The target is the bacterial hydroxyacylglutathione hydrolase GloC.

Target sequence: MFLKTMVVGPIGTNCYLVGCQETKEGAVIDPGAEGERILAAAREAGLKIRYIINTHGHIDHIGANGAIKNATGAAILIHRDDAPFLTEPGRNLSVLMGTRVSSPGADRLLQEGDTITVGRTITLTVIHTPGHTPGGICLQGEGLIFTGDTLFAGSIGRTDFPGGSFNQLLNSIKEKLFVLDDELEIYPGHGPASTIGAERADNPFFT

Starting minibinder: DMYAMFMAQVMKFRARLYRIIKLSKYKREAREGLDDLQEDVEEMLDALEGQEEYKDIADKLKEIIKLIKDLKERLAQ

Here is the predicted structure of the unmutated complex.
């Protein structure tokens, strides 16, 4: 599997490029900003971007959805409970950035247990982990999981925004993520990578 | 030019505001960050207050201060 991490935007969002090495079909996870730079990296890797997958609907994760869709024709995928965030600037926190940003609407609404197949060799399984937003998700692949703003190295997502809940987020992590294999690599929405085992052992919100 | 420089600083304050509320680990860190940001914004507003050519910049700084105060009230709950 091709995997590239790009840190984009003014607060440092991890945008992930994933690609099937056999077909060169790819997906972009959380293109928060800098669409031209993301597209250039996809072209350099020879990827045909088929999907834009948003782990949640905040501005710093969706901001380049439009630019990438316009250039590639990729389908926008998001959990059904965050779909309104794409088209409603009052919900996606863009007003705090002093802007009114909207994305194109979702082409496919996701829910718990759905799978996203990228080319022949990549399958991402949707895990619904509400608490940072109502429709926050993780995407589990082989040996790794993209956790968005659910679980970070040494932290968790903020829950103070509308639609957030601290107890819900803790339960999502304990019941759905900490039950996974210790060696599973975490690729979060912000900050460095980690593993499920390391965060279960040492994350201060659970220890 | 000076106008562009001040507008760029307004944008930096907005990004800093979003970073504080999005990425602070604990409520206390968020509150402290908001207090510090409010001081910096108020300092710039004081320097520009009453200058007609920068009235829209001053209005934007006042809007940021209002957002900070509202967010501090929400964090206190």
């Amino acid at each position: 599997m091709f995997l590239k991490t790009m840190v984009v935007g003014p607060i440092g969002t991890n945008c992930y490029l994933v690609g099937c090495q056999e077909t060169k079909e790819g997906a972009v996870i959380d293109p928060g900003a800098e669409g031209e730079r993301i597209l250039a990296a996809a072209r350099e890797a020879g990827l045909k971007i088929r999907y834009i997958i948003n782990t949640h609907g905040h501005i710093d994760h969706i901001g380049a959805n439009g630019a990438i869709k316009n250039a590639t024709g990729a389908a926008i995928l998001i959990h059904r409970d965050d779909a309104p965030f794409l088209t409603e600037p009052g919900r996606n926190l863009s007003v705090l950035m002093g802007t009114r940003v909207s994305s194109p609407g979702a082409d496919r609404l996701l829910q718990e247990g759905d799978t996203i197949t990228v080319g022949r060799t990549i399958t991402l399984t949707v895990i619904h982990t509400p608490g940072h937003t109502p429709g926050g998700i993780c995407l589990q692949g082989e040996g790794l999981i993209f956790t968005g703003d659910t679980l970070f190295a040494g932290s968790i997502g903020r829950t103070d925004f509308p639609g957030g809940s601290f107890n819900q987020l803790l339960n999502s992590i304990k019941e759905k993520l900490f039950v996974l294999d210790d060696e599973l690599e975490i690729y979060p929405g912000h900050g460095p990578a980690s593993t499920i085992g390391a965060e279960r052992a040492d994350n201060p919100f659970f220890t | 030019d000076m106008y562009a420089m001040f507008m760029a600083q307004v944008m930096k304050f907005r990004a800093r505001l979003y970073r504080i509320i999005k990425l602070s680990k604990y409520k206390r860190e968020a509150r402290e960050g908001l207090d510090d940001l409010q001081e910096d914004v108020e300092e710039m507003l004081d320097a520009l207050e009453g200058q007609e050519e920068y009235k829209d910049i001053a209005d934007k700084l006042k809007e940021i201060i209002k957002l900070i105060k509202d967010l501090k009230e929400r964090l206190a709950q």

All structures and binding effects here, however plausible, are computed predictions rather than measurements.

What happens when the binder's arginine 19 changes to phenylalanine and leucine 67 to valine? Predicted affinity is lower. In the starting design, our first parent, Arg19 hydrogen-bonds to the backbone of GloC's Pro10, and Leu67 rests against GloC's Leu96. Phenylalanine cannot donate that bond and valine has less reach, so either may be responsible, but the mutant cannot be placed reliably on the target.

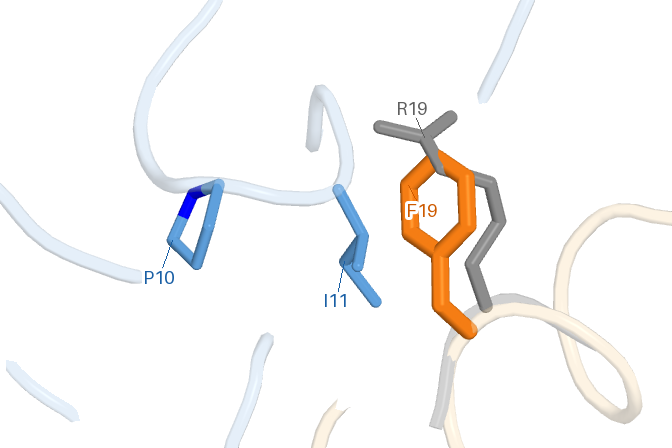
Arginine 19 to phenylalanine near GloC's Pro10 and Ile11, with the old side chain gray, the new one orange and target residues blue. These views use one predicted model apiece and draw its polar contacts as dashes; the discussion ignores those that don't recur across predictions.

How about arginine 14 to asparagine with arginine 74 to histidine? This mutant is less likely to bind, by the model. The parent's Arg14 hydrogen-bonds to the backbone of target Val95 and lies against Met97 and Gly98, while binder Arg74 only grazes GloC. Asparagine may be too short to do the same, though the mutant's position is uncertain.

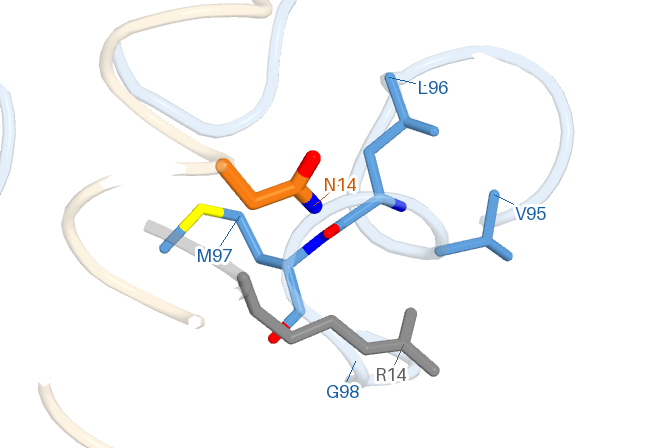
Arginine 14 to asparagine, overlaid on the parent's pose, beside target Val95, Met97 and Gly98.

What do arginine 19 to histidine and tyrosine 26 to glutamate do? They are predicted to diminish binding. Binder Tyr26 sits in a loop against target Phe205, an aromatic pairing that glutamate would probably replace poorly. Without a dependable structure, the two mutations' effects remain entangled.

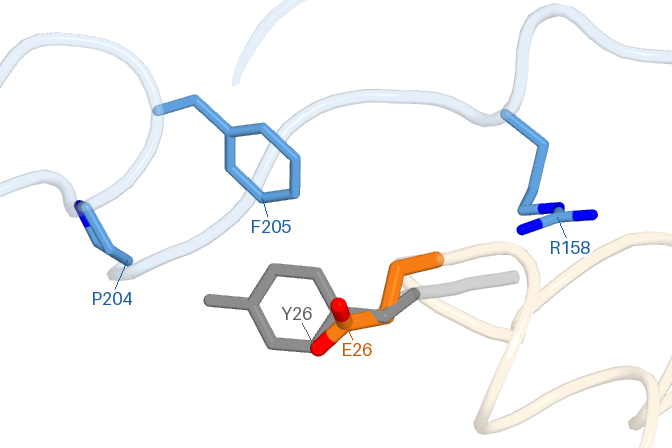
Tyrosine 26 to glutamate, overlaid on the parent's pose, near target Arg158, Pro204 and Phe205.

What if isoleucine 21 changes to valine and leucine 71 to histidine? The modelled interface improves. In the binder's first helix, Val21 keeps isoleucine's contacts with target Leu96 and Phe161 but drops a backbone hydrogen bond to Arg158. Binder Leu17 now reaches target Leu96, perhaps because valine leaves more room. Position 71, in the third helix, has no consistent contact before or after. Both mutations carry forward in the new parent.

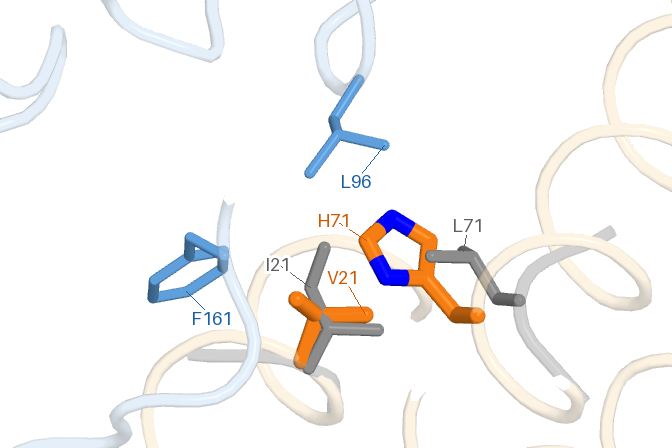
Isoleucine 21 to valine and leucine 71 to histidine, with target Leu96 and Phe161.

How does this parent respond to leucine 67 to isoleucine and histidine 71 to aspartate? Predicted affinity is much lower, and no trustworthy arrangement emerges. Isoleucine branches closer to the backbone and may fit target Leu96 less well, while aspartate could bring a negative charge near target Asp160.

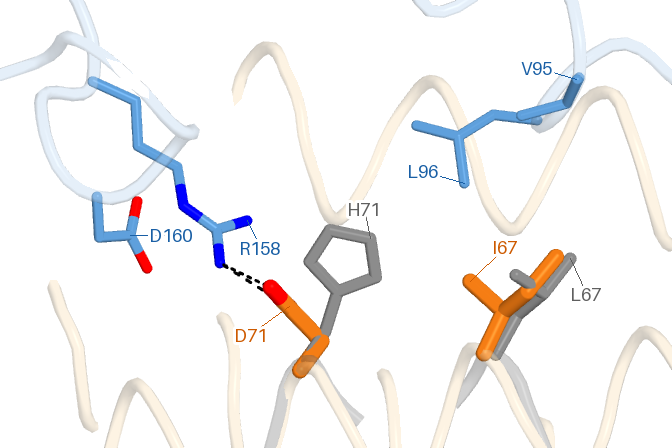
Leucine 67 to isoleucine and histidine 71 to aspartate, with target Val95, Leu96, Arg158 and Asp160.

What comes of leucine 17 to glutamine plus arginine 19 to histidine? By the model, the mutant is far less likely to bind. Polar glutamine replaces a side chain that nestles against target Leu96, plausibly weakening a hydrophobic contact, but the model cannot say where the new residues settle.

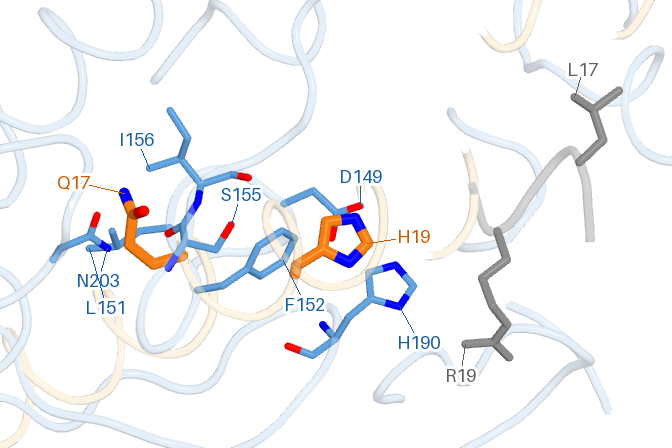
Leucine 17 to glutamine and arginine 19 to histidine, overlaid on the parent's pose, with target residues including Asp149, Phe152 and His190.

And arginine 19 to proline with leucine 75 to glutamine? The pair is predicted to diminish binding sharply. Proline lacks the backbone hydrogen a helix needs and may distort the first helix, while glutamine replaces a leucine that touches target Asp160. There is no reliable complex to show which matters.

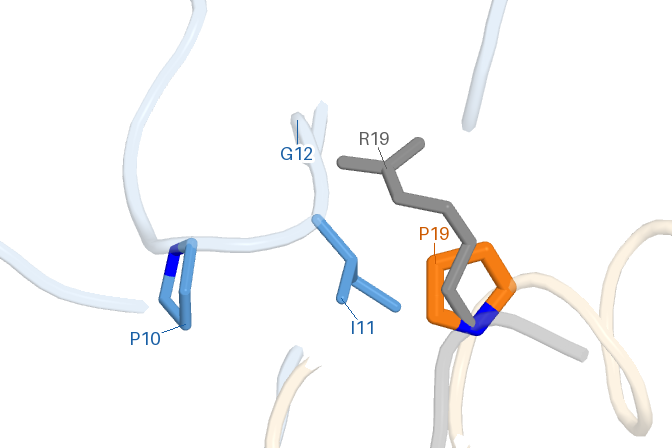
Arginine 19 to proline, overlaid on the parent's pose, beside target Pro10, Ile11 and Gly12.

What is the effect of leucine 23 to isoleucine and serine 24 to glutamate? The modelled interface deteriorates badly. The parent's Leu23 meets target Ile11 and His190, and its Ser24 backbone hydrogen-bonds to target Arg158. Glutamate might seem a natural partner for arginine, but the mutant's placement is unresolved, and the contacts leave the loss unexplained.

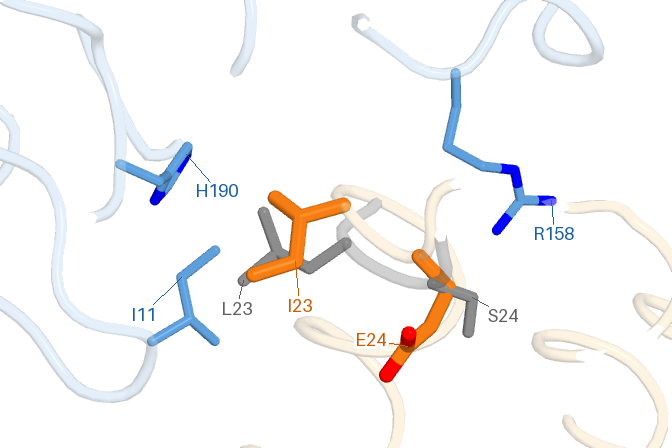
Leucine 23 to isoleucine and serine 24 to glutamate, with target Ile11, Arg158 and His190.

Where do alanine 15 to tryptophan and leucine 75 to arginine lead? To far lower predicted affinity. Binder Ala15 only brushes target Ile11 and Met97, and tryptophan may be too large for the gap. Arginine could in principle pair with target Asp160, but the structure is too uncertain to tell.

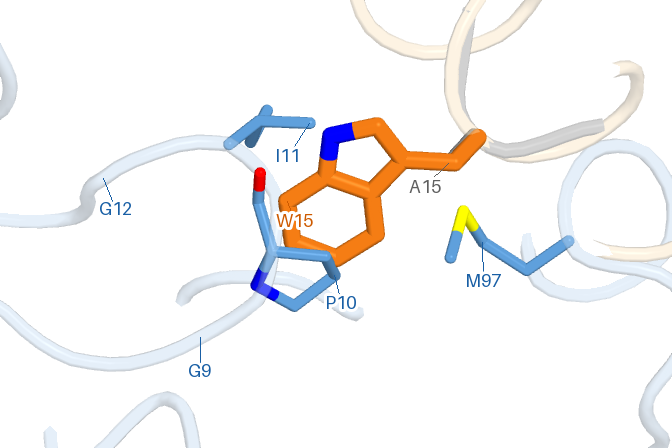
Alanine 15 to tryptophan, overlaid on the parent's pose, near target Pro10, Ile11 and Met97.

What about tyrosine 18 to leucine and leucine 67 to histidine? Together they are predicted to boost binding greatly. Leu18 gives up tyrosine's hydrogen bond to target Asp60 and its contact with Leu96, but stays among GloC's hydrophobic Ile11, Ile59, Leu93 and Met97. Binder His67 still touches target Leu96 and adds a hydrogen bond to the backbone of Val95, which binder Arg14 releases.

Meanwhile, binder Lys22 gains a hydrogen bond to target His56 and packing against Asp60 and Leu93. A smaller residue at 18 may let this lysine seat better, although neither mutation is tested alone. This mutant becomes the parent.

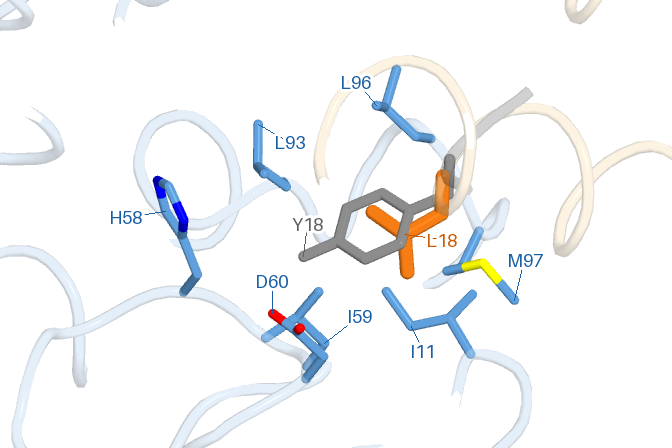
Tyrosine 18 to leucine among target residues including Ile11, Ile59, Asp60, Leu93 and Met97.

How do alanine 15 to valine and arginine 19 to histidine fare? Predicted affinity is higher. Val15 sits against target Pro10, which alanine hardly reaches. Binder His19 keeps contact with target Ile11 but loses the hydrogen bond that the parent's arginine makes to that residue's backbone. Since His19 also appears in two earlier losing mutants, valine may supply the gain, though those mutants have different parents and partner mutations. Both changes pass into the new parent.

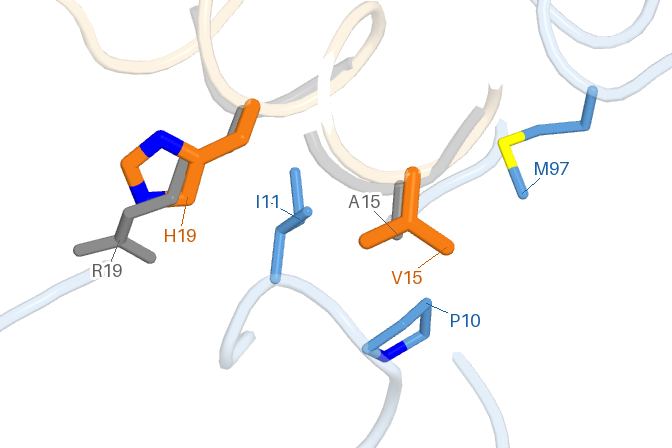
Alanine 15 to valine and arginine 19 to histidine, with target Pro10, Ile11 and Met97.

What follows from leucine 23 to lysine and arginine 74 to tyrosine? Binding becomes much less likely, by the model. Lys23 keeps leucine's contacts with target Ile11 and His190, even adding a hydrogen bond to the Ile11 backbone. Binder Tyr74 spreads over target Asp160, Phe161 and Pro162 but loses arginine's hydrogen bond to the Asp160 backbone. That loss, or the cost of partly burying lysine's charge, may outweigh the added contacts.

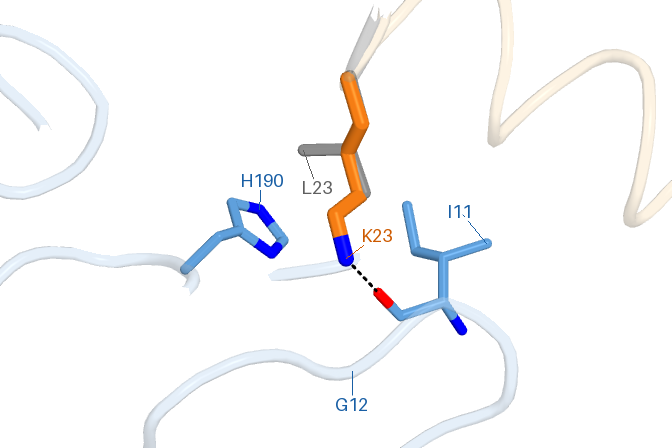
Leucine 23 to lysine beside target Ile11, Gly12 and His190.

What if lysine 22 changes to glutamate and lysine 25 to proline? The modelled interface deteriorates severely. Lys22 forms salt bridges with target Asp60 and Asp149 and hydrogen-bonds to His56, His58 and His132. Glutamate puts a negative charge beside those same aspartates, probably turning attraction into repulsion. In the binder's loop, Pro25 also loses lysine's hydrogen bonds to target Gly154 and Arg158, so both mutations may contribute.

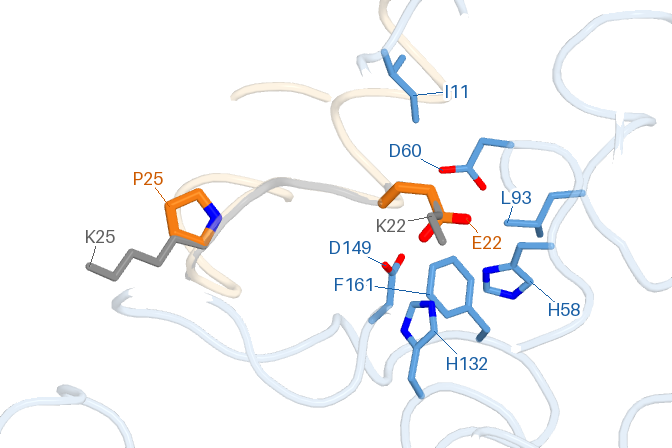
Lysine 22 to glutamate and lysine 25 to proline, with target residues including His58, Asp60, His132 and Asp149.

How does valine 15 to leucine combine with leucine 75 to tyrosine? Predicted affinity is far lower. Leu15 adds contact with target Met97, and Tyr75 hydrogen-bonds to target Arg158 and Asp160. Elsewhere, however, binder Lys25 loses its bond to target Arg158, while binder His67 and His71 lose packing against target Val95 and Phe161, respectively. The larger side chains may nudge the binder out of position.

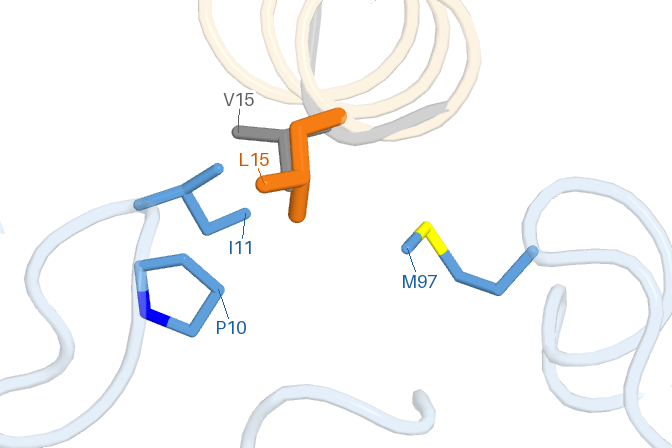
Valine 15 to leucine near target Pro10, Ile11 and Met97.

What do arginine 14 to glutamate and histidine 19 to glutamate bring? They are predicted to diminish binding. Glu14 keeps contact with target Met97 but not Gly98, Glu19 still touches target Ile11, and binder Lys25 loses its bond to target Arg158. Extra negative charge may suit a helix facing the acidic pocket poorly.

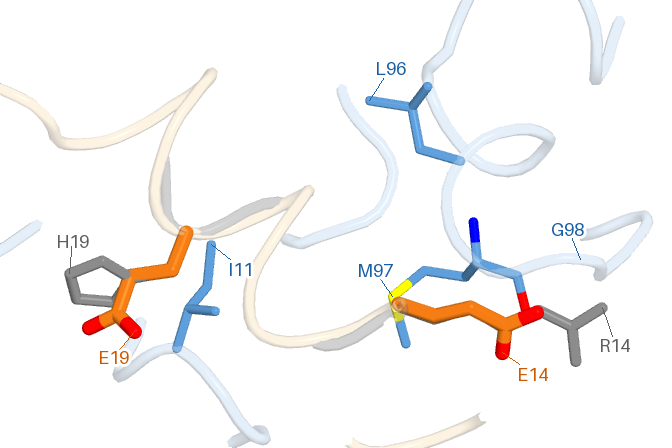
Arginine 14 to glutamate and histidine 19 to glutamate, with target Ile11, Leu96, Met97 and Gly98.

What happens with valine 15 to leucine alongside leucine 17 to phenylalanine? The model rates this mutant far less likely to bind. Leu15 again reaches target Met97, and Phe17 stays on target Leu96. But binder Leu18 loses target Ile59, and binder His67 loses both its hydrogen bond and its packing with target Val95. Added bulk may again be displacing useful neighbors.

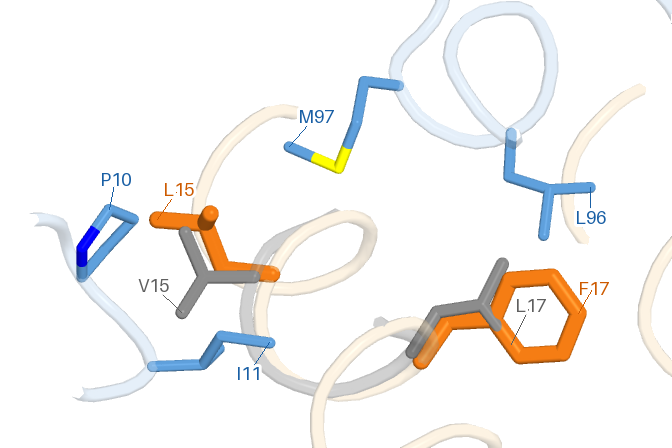
Valine 15 to leucine and leucine 17 to phenylalanine, with target Pro10, Ile11, Leu96 and Met97.

How about arginine 14 to phenylalanine and serine 24 to tyrosine? The modelled interface deteriorates markedly. Local contacts explain little: Phe14 still meets target Met97 and Gly98, and Tyr24, like serine, only skims target Arg158. The cost may be indirect, because despite some gains elsewhere, binder Leu18 loses target Ile59, and binder Lys22 loses its contact with target Leu93 and its hydrogen bond to His132.

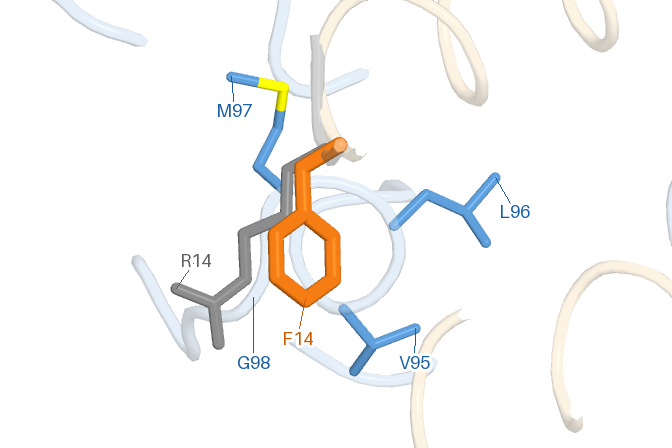
Arginine 14 to phenylalanine beside target Val95, Leu96, Met97 and Gly98.

The best design overall combines alanine 15 to valine, tyrosine 18 to leucine, arginine 19 to histidine, isoleucine 21 to valine, leucine 67 to histidine and leucine 71 to histidine. Its predicted affinity is far higher than the starting design's, and its interface is modelled with confidence.

Its sequence: DMYAMFMAQVMKFRVRLLHIVKLSKYKREAREGLDDLQEDVEEMLDALEGQEEYKDIADKLKEIIKHIKDHKERLAQ

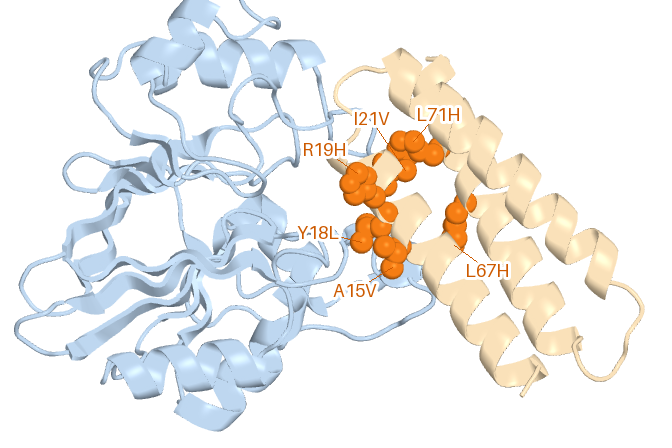
The whole final complex, with GloC pale blue, the binder pale orange and side chains that differ from the start as orange spheres.

What, then, does GloC want from a binder? The predictions favor a lysine at position 22, reaching the target's Asp60, Asp149 and surrounding histidines. Around it they favor modestly sized hydrophobic side chains: Val15 on target Pro10, Leu17 on target Leu96, Leu18 among target Ile11, Ile59, Leu93 and Met97, Val21 on target Phe161, and Leu23 on target Ile11 and His190. Arg14 covers target Met97 and Gly98, and His19 leans on target Ile11.

Beyond that helix, the predictions favor polar residues that hydrogen-bond to the target's backbone: binder Lys25, His67 and Arg74 with target Gly154, Val95 and Asp160, respectively. Binder Tyr26 adds an aromatic contact with target Phe205, while binder His71 and Leu75 rest against target Asp160.

Because the mutations come in pairs, these individual preferences remain inferences. Still, the predictions argue against acidic residues at binder positions 14, 19 and especially 22, proline in the first helix or the following loop, and extra bulk at 15, 17 or 75, particularly when new contacts come at the expense of existing ones.